Scientist: Which surface of the target does this antibody Fv cover?

Colleague: The target is a helix-turn-helix transcriptional regulator from Shouchella, possibly just one domain of it. The Fv covers parts of several helices and the adjoining loops, where hydrophobic side chains lie among acids and lysines. All structures are computed, and every gain or loss in binding reflects how a structure prediction model rates the interface, with nothing measured.

Scientist: The target sequence is: MNKVKIRLKDPEQLKLILIKSGLSQSALAKKASTSPAYVNQILNGVKNPGPKMAKALADALDLGFDDIFFIENVS

The starting Fv is: VH: QVQLVQSGAEVKKPGSSVKVSCKASGGTFRNLAVSWVRQAPGQGLEWMGRIVHLFGLANYAQKFQGRVTITADKSTSTAYMELSSLRSEDTAVYYCARFSREYSLFYEDSEFTVWGQGTAVTVSS VL: DIQMTQSPSSLSASVGDRVTITCRASQSIIDDLSWYQQKPGKAPKLLIYAADKLDSGVPSRFSGSGSGTDFTLTITSLQPEDFATYYCQQKMSSIFTFGQGTKVEIK

The two are predicted to dock like this:
């Protein structure tokens, strides 16, 4: 069975989105009910979010999952 | 609570365009994300597209790609949907809607769905 | 676009009946599936979100279940006010597709 990872499409685009929205990483974390440290780890590629966290982050920005994330098969 | 108020009913000829507005008021939010959904008489709901104005992102259902343009004006909190090359099949009630979810560390998550009152568009010769 | 297929397209039932409506996604939407009720001349009303979470004020006779691609809305004891058309909607992708609807009619 294939394992999947959820990855950011474009980390630089997401950083621009945060700037344009006026949301700090801490504010985004609050809206998605998670920690600022975890958000930072996702933005820097240190951790991959699970499906519910990825959706929560997208919802916090009023975006769809596919606007900022994609699913990568890993083996 | 967010309210969505749409422009009035329109009668259009085939081949023309229609532009419907949707003004958001109430609530606190920094990003205007608005979807457009239509319903022809006796038919089901059809999601057309949405705009997230702050990010310059618009997404369109494949069926409407190339005919629909969705824009927004953050200064007036108003979204617009323009449908071109109108046909009789485009006769429908057009809704704007906001689909949002709020997450909480201390309470259950909540979902908020808000619909505009609808705008009837009739396409006839 | 993710296609959402509801079954049945319509059904006839009596007050007190147990009603089951299904919704199938063409690909996994995990659990980001909402159910709406619509009565003639009105905008749809949210019933269920995140597959199984009841919206505030919705009677407990409504329930949702499922994950991945297969989802179910159940009404355990149909009431007169429940005769309406029901829609599922996925919000997992950037295209928030509706199912085609299920009309629930009086026998």
């Amino acid at each position: 069975m294939n394992k999947v990872k959820i990855r950011l499409k474009d980390p630089e685009q997401l950083k621009l989105i945060l700037i344009k929205s006026g949301l700090s990483q801490s504010a985004l974390a609050k809206k998605a009910s998670t920690s600022p440290a975890y958000v930072n780890q996702i933005l820097n590629g240190v951790k991959n979010p699970g499906p519910k966290m990825a959706k929560a982050l997208a919802d916090a920005l009023d975006l769809g999952f596919d606007d900022i994330f994609f699913i990568e098969n890993v083996s | 609570q967010v309210q969505l108020v749409q422009s009035g009913a329109e009668v259009k000829k085939p081949g023309s365009s229609v532009k419907v507005s949707c003004k958001a008021s109430g609530g606190t939010f920094r990003n205007l994300a608005v979807s457009w959904v239509r319903q022809a008489p006796g038919q089901g709901l059809e999601w057309m597209g949405r705009i997230v104005h702050l990010f310059g992102l618009a997404n369109y259902a494949q069926k409407f790609q190339g005919r629909v343009t969705i824009t927004a004006d953050k200064s007036t909190s108003t979204a617009y949907m323009e449908l071109s090359s109108l046909r009789s099949e485009d006769t429908a009630v057009y809704y704007c809607a906001r689909f949002s979810r709020e997450y909480s560390l201390f309470y259950e998550d909540s979902e908020f769905t808000v619909w505009g009152q609808g705008t009837a568009v009739t396409v006839s010769s | 676009d993710i296609q959402m297929t509801q079954s049945p397209s319509s059904l006839s039932a009596s007050v007190g009946d147990r009603v089951t409506i299904t919704c199938r996604a063409s690909q996994s939407i995990i659990d980001d599936l909402s159910w709406y009720q619509q009565k003639p001349g009105k905008a749809p009303k949210l019933l269920i979100y995140a597959a199984d979470k009841l919206d505030s004020g919705v009677p407990s006779r409504f329930s949702g279940s499922g994950s991945g691609t297969d989802f179910t809305l159940t009404i355990t004891s149909l009431q007169p006010e429940d005769f309406a058309t029901y829609y599922c909607q996925q919000k997992m992708s950037s295209i928030f597709t509706f199912g085609q609807g299920t009309k629930v009619e009086i026998k």

Colleague: Numbering runs sequentially along each chain. Antibody residues are marked heavy or light, and unmarked ones belong to the target. Each variant is built on the best design so far, the template, and compared with it.

Scientist: Heavy Arg50, in CDR-H2, forms a salt bridge with Asp67, hydrogen-bonds to the Asp62 backbone and rests against Leu63. Heavy Leu105, in CDR-H3, contacts Ser33. What does heavy Arg50Leu + heavy Leu105Glu do to predicted affinity?

Colleague: Reduces it, and no reliable pose emerges. Leucine cannot replace arginine's polar bonds, though either change could be responsible.

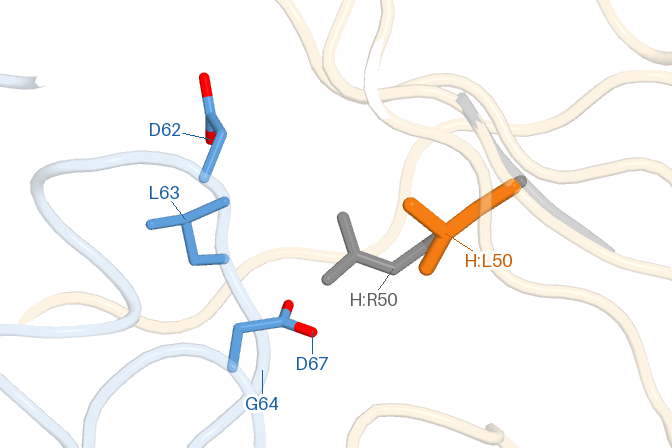
Heavy Arg50Leu near Asp62, Leu63 and Asp67, with the old side chain gray, the new one orange and target residues blue. Each close-up shows one of several predicted models, with close polar atoms joined by dashes; a bond that most other predictions lack is treated as absent in the text.

Scientist: Heavy Asn31 grazes Asp62, heavy Phe55 nestles among Ile17, Ser21, Leu61 and Leu63, and light Asp32 pairs with Lys55. What is the expected affinity change for heavy Asn31His + heavy Phe55Trp + heavy Leu105Asp + light Asp32Glu?

Colleague: A decrease, with the placement uncertain. Tryptophan may crowd that hydrophobic patch, but its effect cannot be separated from the others.

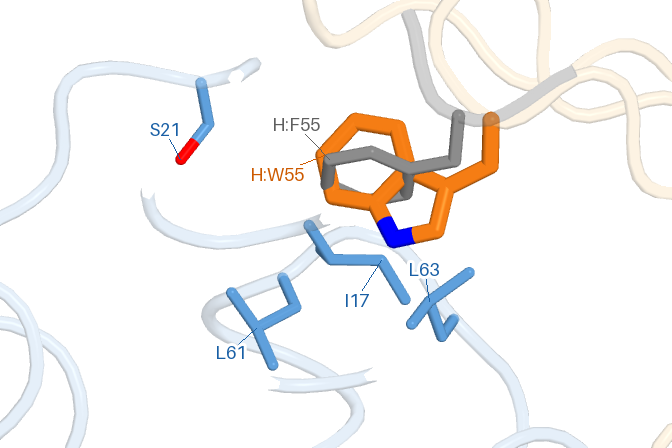
Heavy Phe55Trp beside Ile17, Ser21, Leu61 and Leu63.

Scientist: Which direction does predicted binding move with heavy Asn31Arg alone, at that CDR-H1 position brushing Asp62?

Colleague: Nowhere much, so the template stays. The arginine gains a salt bridge to Asp62 and a hydrogen bond to the Ala60 backbone, but it also approaches the positive Lys31. Attraction and repulsion may cancel.

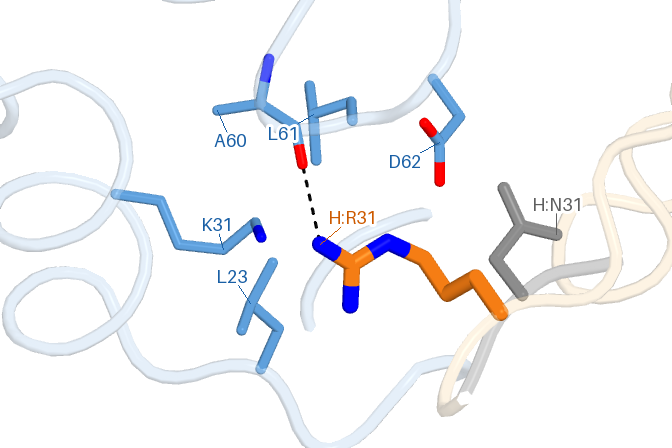
Heavy Asn31Arg near Lys31, Ala60 and Asp62.

Scientist: Back at the arginine that reaches Asp62 and Asp67, what does heavy Arg50Tyr do to modelled affinity?

Colleague: Lowers it, leaving no trustworthy pose. This single change suggests that the acidic loop favors a long, positive side chain here, which neither tyrosine nor leucine supplies.

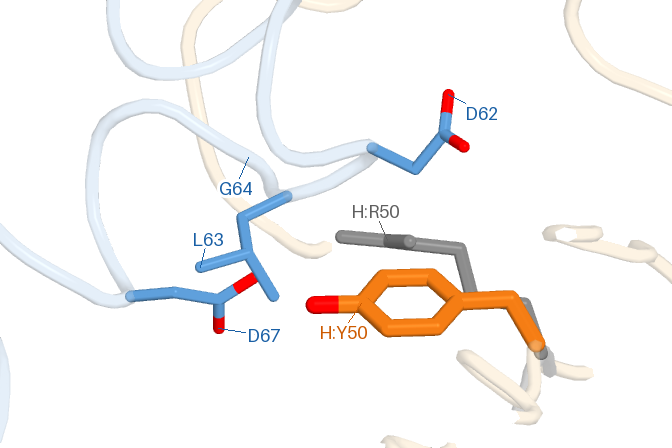
Heavy Arg50Tyr near Asp62, Leu63 and Asp67.

Scientist: Heavy Tyr103 lies against Ala32 and Ala56 and hydrogen-bonds to Ser33 and Asp59. Light Ile30 touches Pro51, and light Met92 meets Phe65 through both backbone and side chain. What is expected of heavy Phe55Asn + heavy Tyr103Met + light Ile30Val + light Met92Leu?

Colleague: A decrease in predicted affinity, without a settled pose. Putting a small polar residue on the hydrophobic patch under heavy Phe55 is one plausible cause.

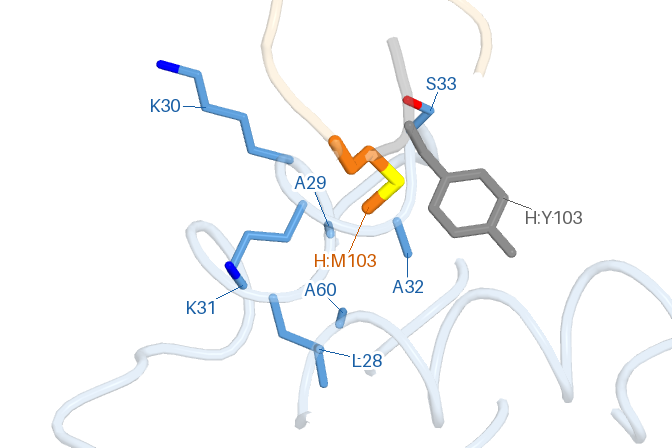
Heavy Tyr103Met near Lys31, Ala32 and Ser33.

Scientist: Heavy Asn59 only skims Asp67. Which way does computed binding move with heavy Arg50Asn + heavy Asn59Gln + heavy Tyr103Asp + light Met92Trp?

Colleague: Downward, and the complex is poorly defined. The arginine is gone again, and the new aspartate could face Asp59, so lost attraction and added repulsion are both candidates.

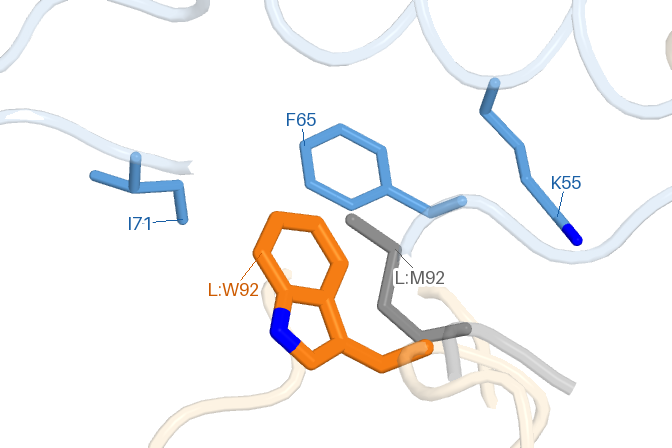
Light Met92Trp near Lys55, Phe65 and Ile71.

Scientist: Heavy Leu54 leans on Lys20 and Ser21, while heavy Arg98 forms a salt bridge with Asp62. What does heavy Leu54Tyr + heavy Arg98Phe do to predicted affinity?

Colleague: Reduces it, with no dependable pose. Phenylalanine cannot pair with an acid, although the bulkier tyrosine might also contribute.

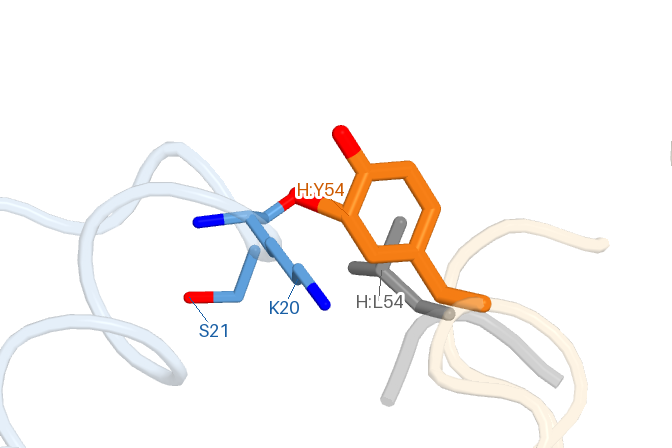
Heavy Leu54Tyr beside Lys20 and Ser21.

Scientist: Heavy Arg101 pairs with Asp59, and heavy Phe55 covers the patch around Ile17 and Leu61. What is the expected affinity change for heavy Phe55Tyr + heavy Arg101Lys?

Colleague: A large increase, and this becomes the template. The tyrosine keeps the ring's contacts, adds Lys20 and hydrogen-bonds to the Leu61 backbone. The lysine retains the Asp59 salt bridge, and its backbone bonds to Asp62. The pose shifts, with heavy Arg50 trading its Asp67 salt bridge for one with Asp62. Adding polar bonds while preserving the ring and the charge probably helps, but the two changes share the credit.

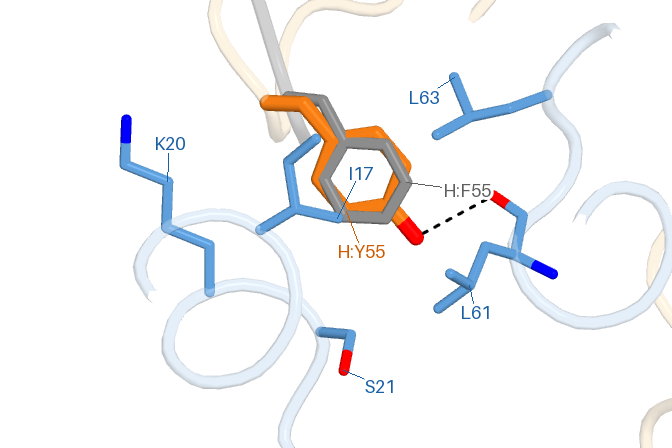
Heavy Phe55Tyr among Ile17, Lys20, Ser21, Leu61 and Leu63.

Scientist: In this template, heavy Arg30 bonds to the Ser21 backbone, heavy Leu54 touches Lys20, heavy Tyr103 has no consistent contact, and light Asp32 still pairs with Lys55. Where does predicted binding go with heavy Arg30Asn + heavy Leu54Lys + heavy Tyr103Ile + light Asp32Tyr?

Colleague: Sharply downward, with no credible pose. A lysine next to Lys20 and a missing acid at Lys55 could both hurt.

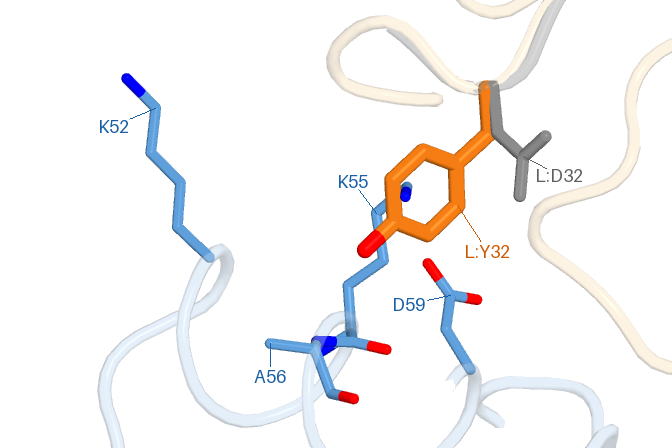
Light Asp32Tyr near Lys52, Lys55 and Asp59.

Scientist: Light Ser94, in CDR-L3, hydrogen-bonds to Asp66 through its backbone and side chain. What does heavy Tyr55Lys + light Ser94Arg do to modelled affinity?

Colleague: Reduces it greatly, and the placement becomes uncertain. Lysine would bring charge to the hydrophobic patch, close to Lys20. Arginine might seem a match for Asp66, but it does not rescue the pair.

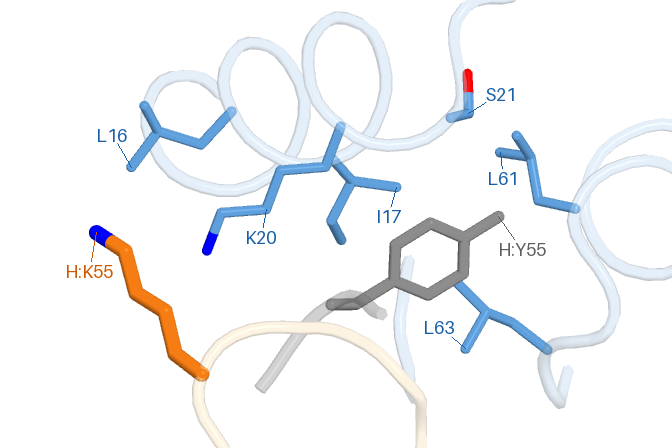
Heavy Tyr55Lys near Ile17, Lys20, Leu61 and Leu63.

Scientist: Heavy Glu102 sits against the like-charged Asp62, and light Ser93 brushes Gly64, Phe65 and Asp66. What is the expected affinity change for heavy Tyr55Leu + heavy Glu102Ile + light Asp32Val + light Ser93Ile?

Colleague: A large decrease, without a reliable pose. Any relief of repulsion at Asp62 is apparently outweighed, perhaps by losing the tyrosine's hydrogen bond and a salt bridge to Lys55.

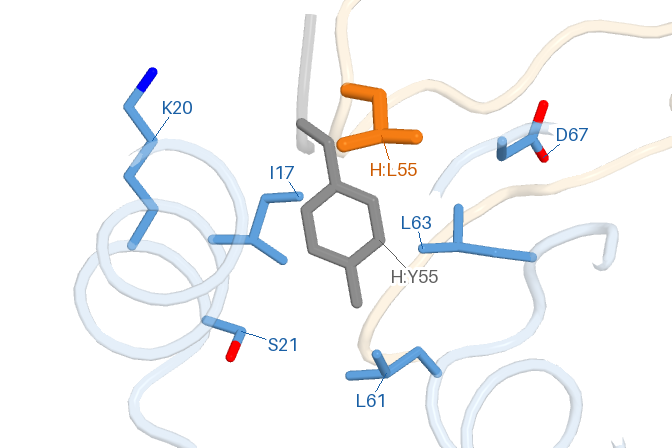
Heavy Tyr55Leu near Ile17, Ser21, Leu61 and Leu63.

Scientist: Heavy Phe99 makes only glancing contact with Asp62. Which direction does predicted binding take with heavy Tyr55Phe + heavy Phe99Leu + light Ser93Thr + light Ser94Tyr?

Colleague: Steeply downward, and no pose is convincing. That fits a role for the hydroxyl of heavy Tyr55, but the serine bonding to Asp66 is replaced too, so it isn't a clean test.

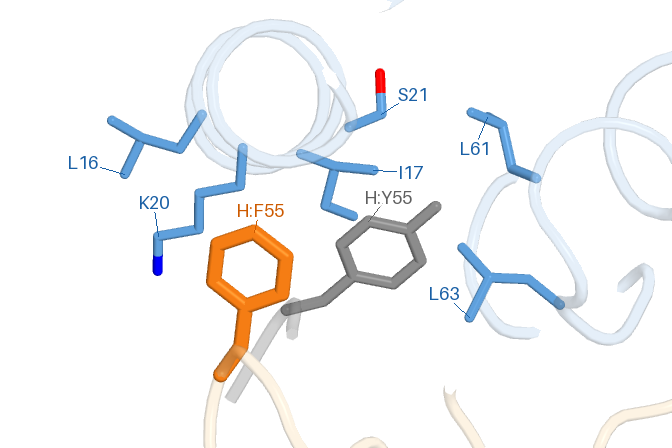
Heavy Tyr55Phe near Ile17, Ser21, Leu61 and Leu63.

Scientist: Light Asp31, in CDR-L1, also forms a salt bridge with Lys55. What does light Asp31Tyr do to computed affinity?

Colleague: Cuts it sharply, leaving the complex ill defined. With nothing else changed, the likely reading is that Lys55 needs this acid, though the ring's bulk may matter too.

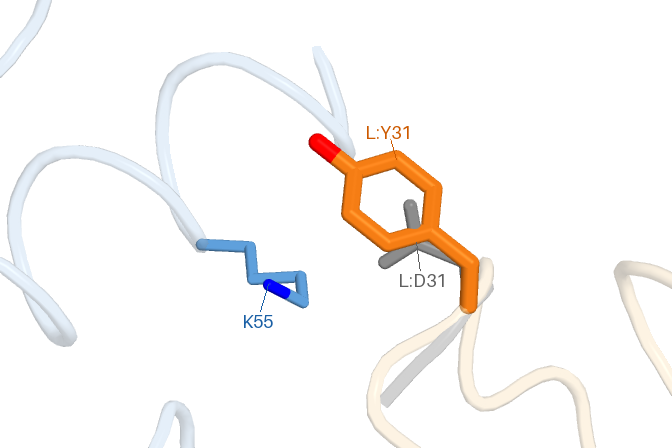
Light Asp31Tyr beside Lys55.

Scientist: Heavy Ser100 is just within reach of Asp62. What is expected of heavy Ser100Gly + heavy Tyr103Pro + light Asp31Ile + light Ser94His?

Colleague: A large decrease in predicted affinity, again with no firm pose. Losing light Asp31 might suffice, while glycine and proline could also reshape CDR-H3.

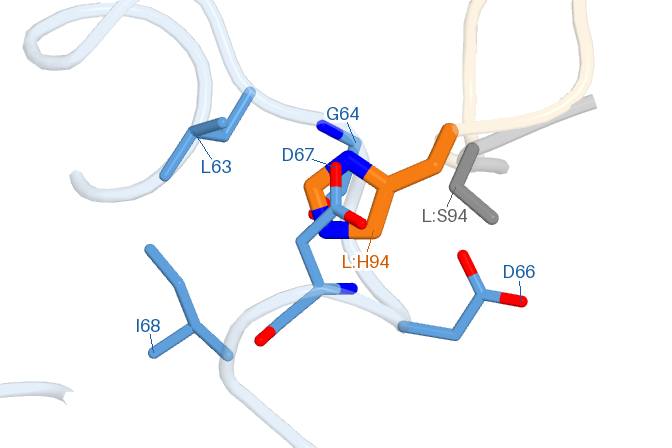
Light Ser94His near Gly64, Asp66 and Asp67.

Scientist: Light Asp32 pairs with Lys55 but lies near the like-charged Asp59. Which way does modelled binding move with light Asp32Tyr by itself?

Colleague: Downward, though less than when it had company. The tyrosine lies against Lys55 and Phe65 and hydrogen-bonds to the Pro51 and Lys55 backbones. However, the salt bridge is gone, the pose shifts, and heavy Arg50 lets go of Asp62. The new contacts seem not to repay those losses.

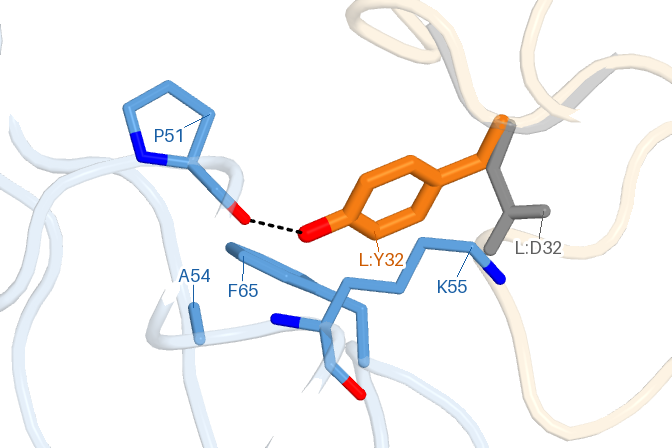
Light Asp32Tyr near Pro51, Lys55 and Phe65.

Scientist: Take the residues meeting Ser21, Asp62, the hydrophobic patch and Asp66. What does heavy Arg30Lys + heavy Asn31Ala + heavy Tyr55Leu + light Ser94Asp do to predicted affinity?

Colleague: Reduces it greatly, with the pose in doubt. Leucine lacks the tyrosine's ring and hydroxyl, and aspartate would face the negative Asp66. Either could explain it.

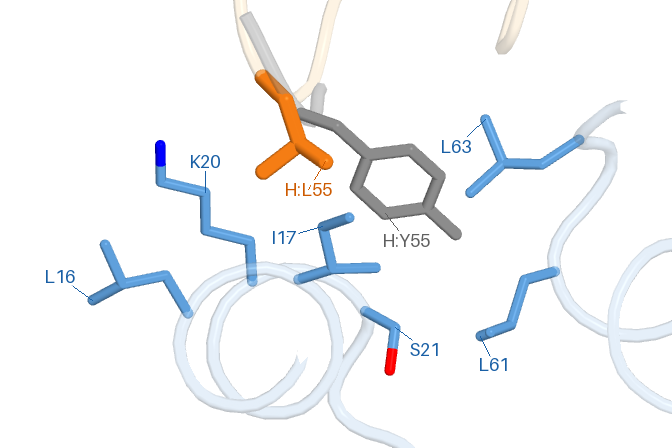
Heavy Tyr55Leu near Ile17, Lys20, Leu61 and Leu63.

Scientist: Heavy Tyr103 has had no consistent partner since the template changed. What is the expected affinity change for heavy Tyr103Asn?

Colleague: An increase, making this the template. The asparagine only grazes Lys31, Asp59 and Ala60, so its own contacts hardly explain the gain. Nearby, heavy Lys101 and heavy Ser104 settle against Asp62, heavy Lys101 bonds to the Leu63 backbone, and heavy Glu102 no longer crowds Asp62 with its charge. Removing the ring may let CDR-H3 seat better.

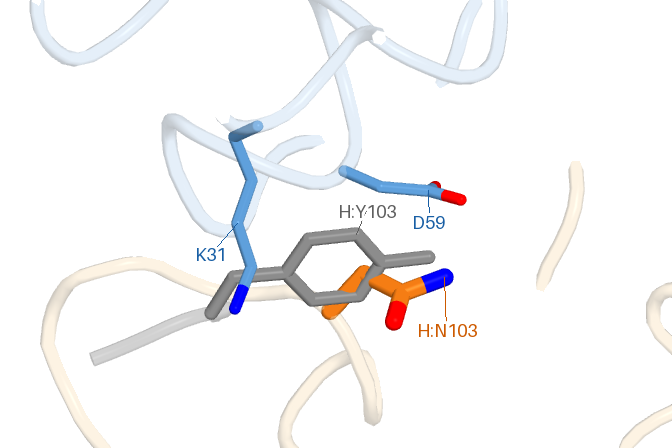
Heavy Tyr103Asn near Lys31 and Asp59.

Scientist: Heavy Gly56 and heavy Glu111 have no regular contacts. Heavy Leu105 now touches Leu23, Ala27, Leu28 and Lys31 and shares a backbone bond with Ala60. Light Met92 lies against Lys55 and Phe65. Where does predicted binding go with heavy Gly56Asp + heavy Leu105Pro + heavy Glu111Asp + light Met92Phe?

Colleague: Upward, and all these changes are kept. Heavy Asp56 gains a salt bridge to Lys20. The proline retains only Leu23 and Lys31, light Phe92 preserves the methionine's contacts, and heavy Asp111 stays clear of the target. Heavy Arg50 switches back to Asp67, while heavy Ser104 hydrogen-bonds to Asp62. The new charge pair and a stiffer loop may help, but neither is tested alone.

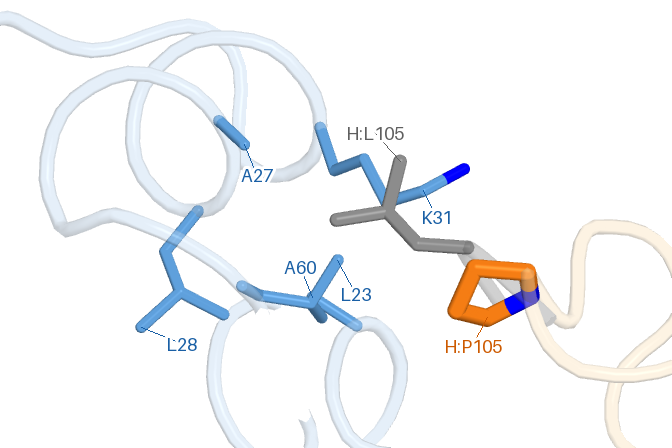
Heavy Leu105Pro near Leu23, Lys31 and Ala60.

Scientist: Which design comes out best overall?

Colleague: That last variant, with a confidently modelled interface and far better predicted binding than the start. It carries heavy Phe55Tyr + Gly56Asp + Arg101Lys + Tyr103Asn + Leu105Pro + Glu111Asp, along with light Met92Phe.

Its sequence is: VH: QVQLVQSGAEVKKPGSSVKVSCKASGGTFRNLAVSWVRQAPGQGLEWMGRIVHLYDLANYAQKFQGRVTITADKSTSTAYMELSSLRSEDTAVYYCARFSKENSPFYEDSDFTVWGQGTAVTVSS VL: DIQMTQSPSSLSASVGDRVTITCRASQSIIDDLSWYQQKPGKAPKLLIYAADKLDSGVPSRFSGSGSGTDFTLTITSLQPEDFATYYCQQKFSSIFTFGQGTKVEIK

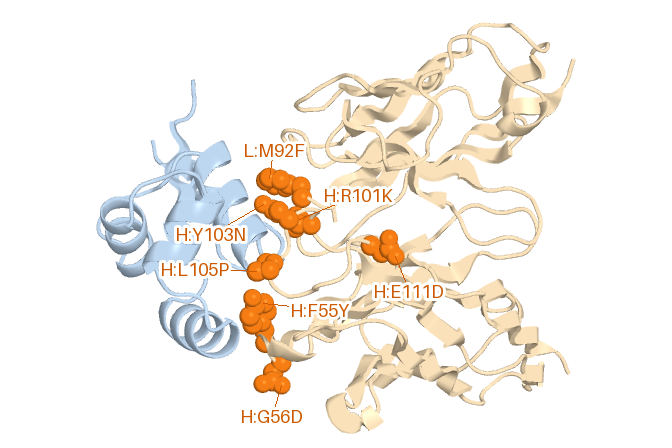
The whole final complex, with the target pale blue, the binder pale orange and side chains that differ from the start as orange spheres.

Scientist: So what does this target want from a binder?

Colleague: The predictions favor matched charges around a hydrophobic patch. Tyrosine at heavy 55 covers Ile17 and Leu63 and bonds to the Leu61 backbone. Heavy Arg50 and heavy Lys101 meet the acids Asp67 and Asp59, while light Asp31 and light Asp32 hold Lys55, and heavy Asp56 meets Lys20. Small hydroxyl side chains suit Asp62 and Asp66, as heavy Ser100, heavy Ser104 and light Ser94 show. Light Phe92 rests on Phe65, and heavy 103 does better with asparagine than tyrosine.

The clearest thing to avoid is trading heavy Arg50, light Asp31 or light Asp32 for a neutral ring, since each such change weakens predicted binding alone. Replacing heavy Tyr55 or light Ser94 also looks unfavorable, though only in combined variants. And a new salt bridge may bring no gain if it puts the side chain beside a like charge.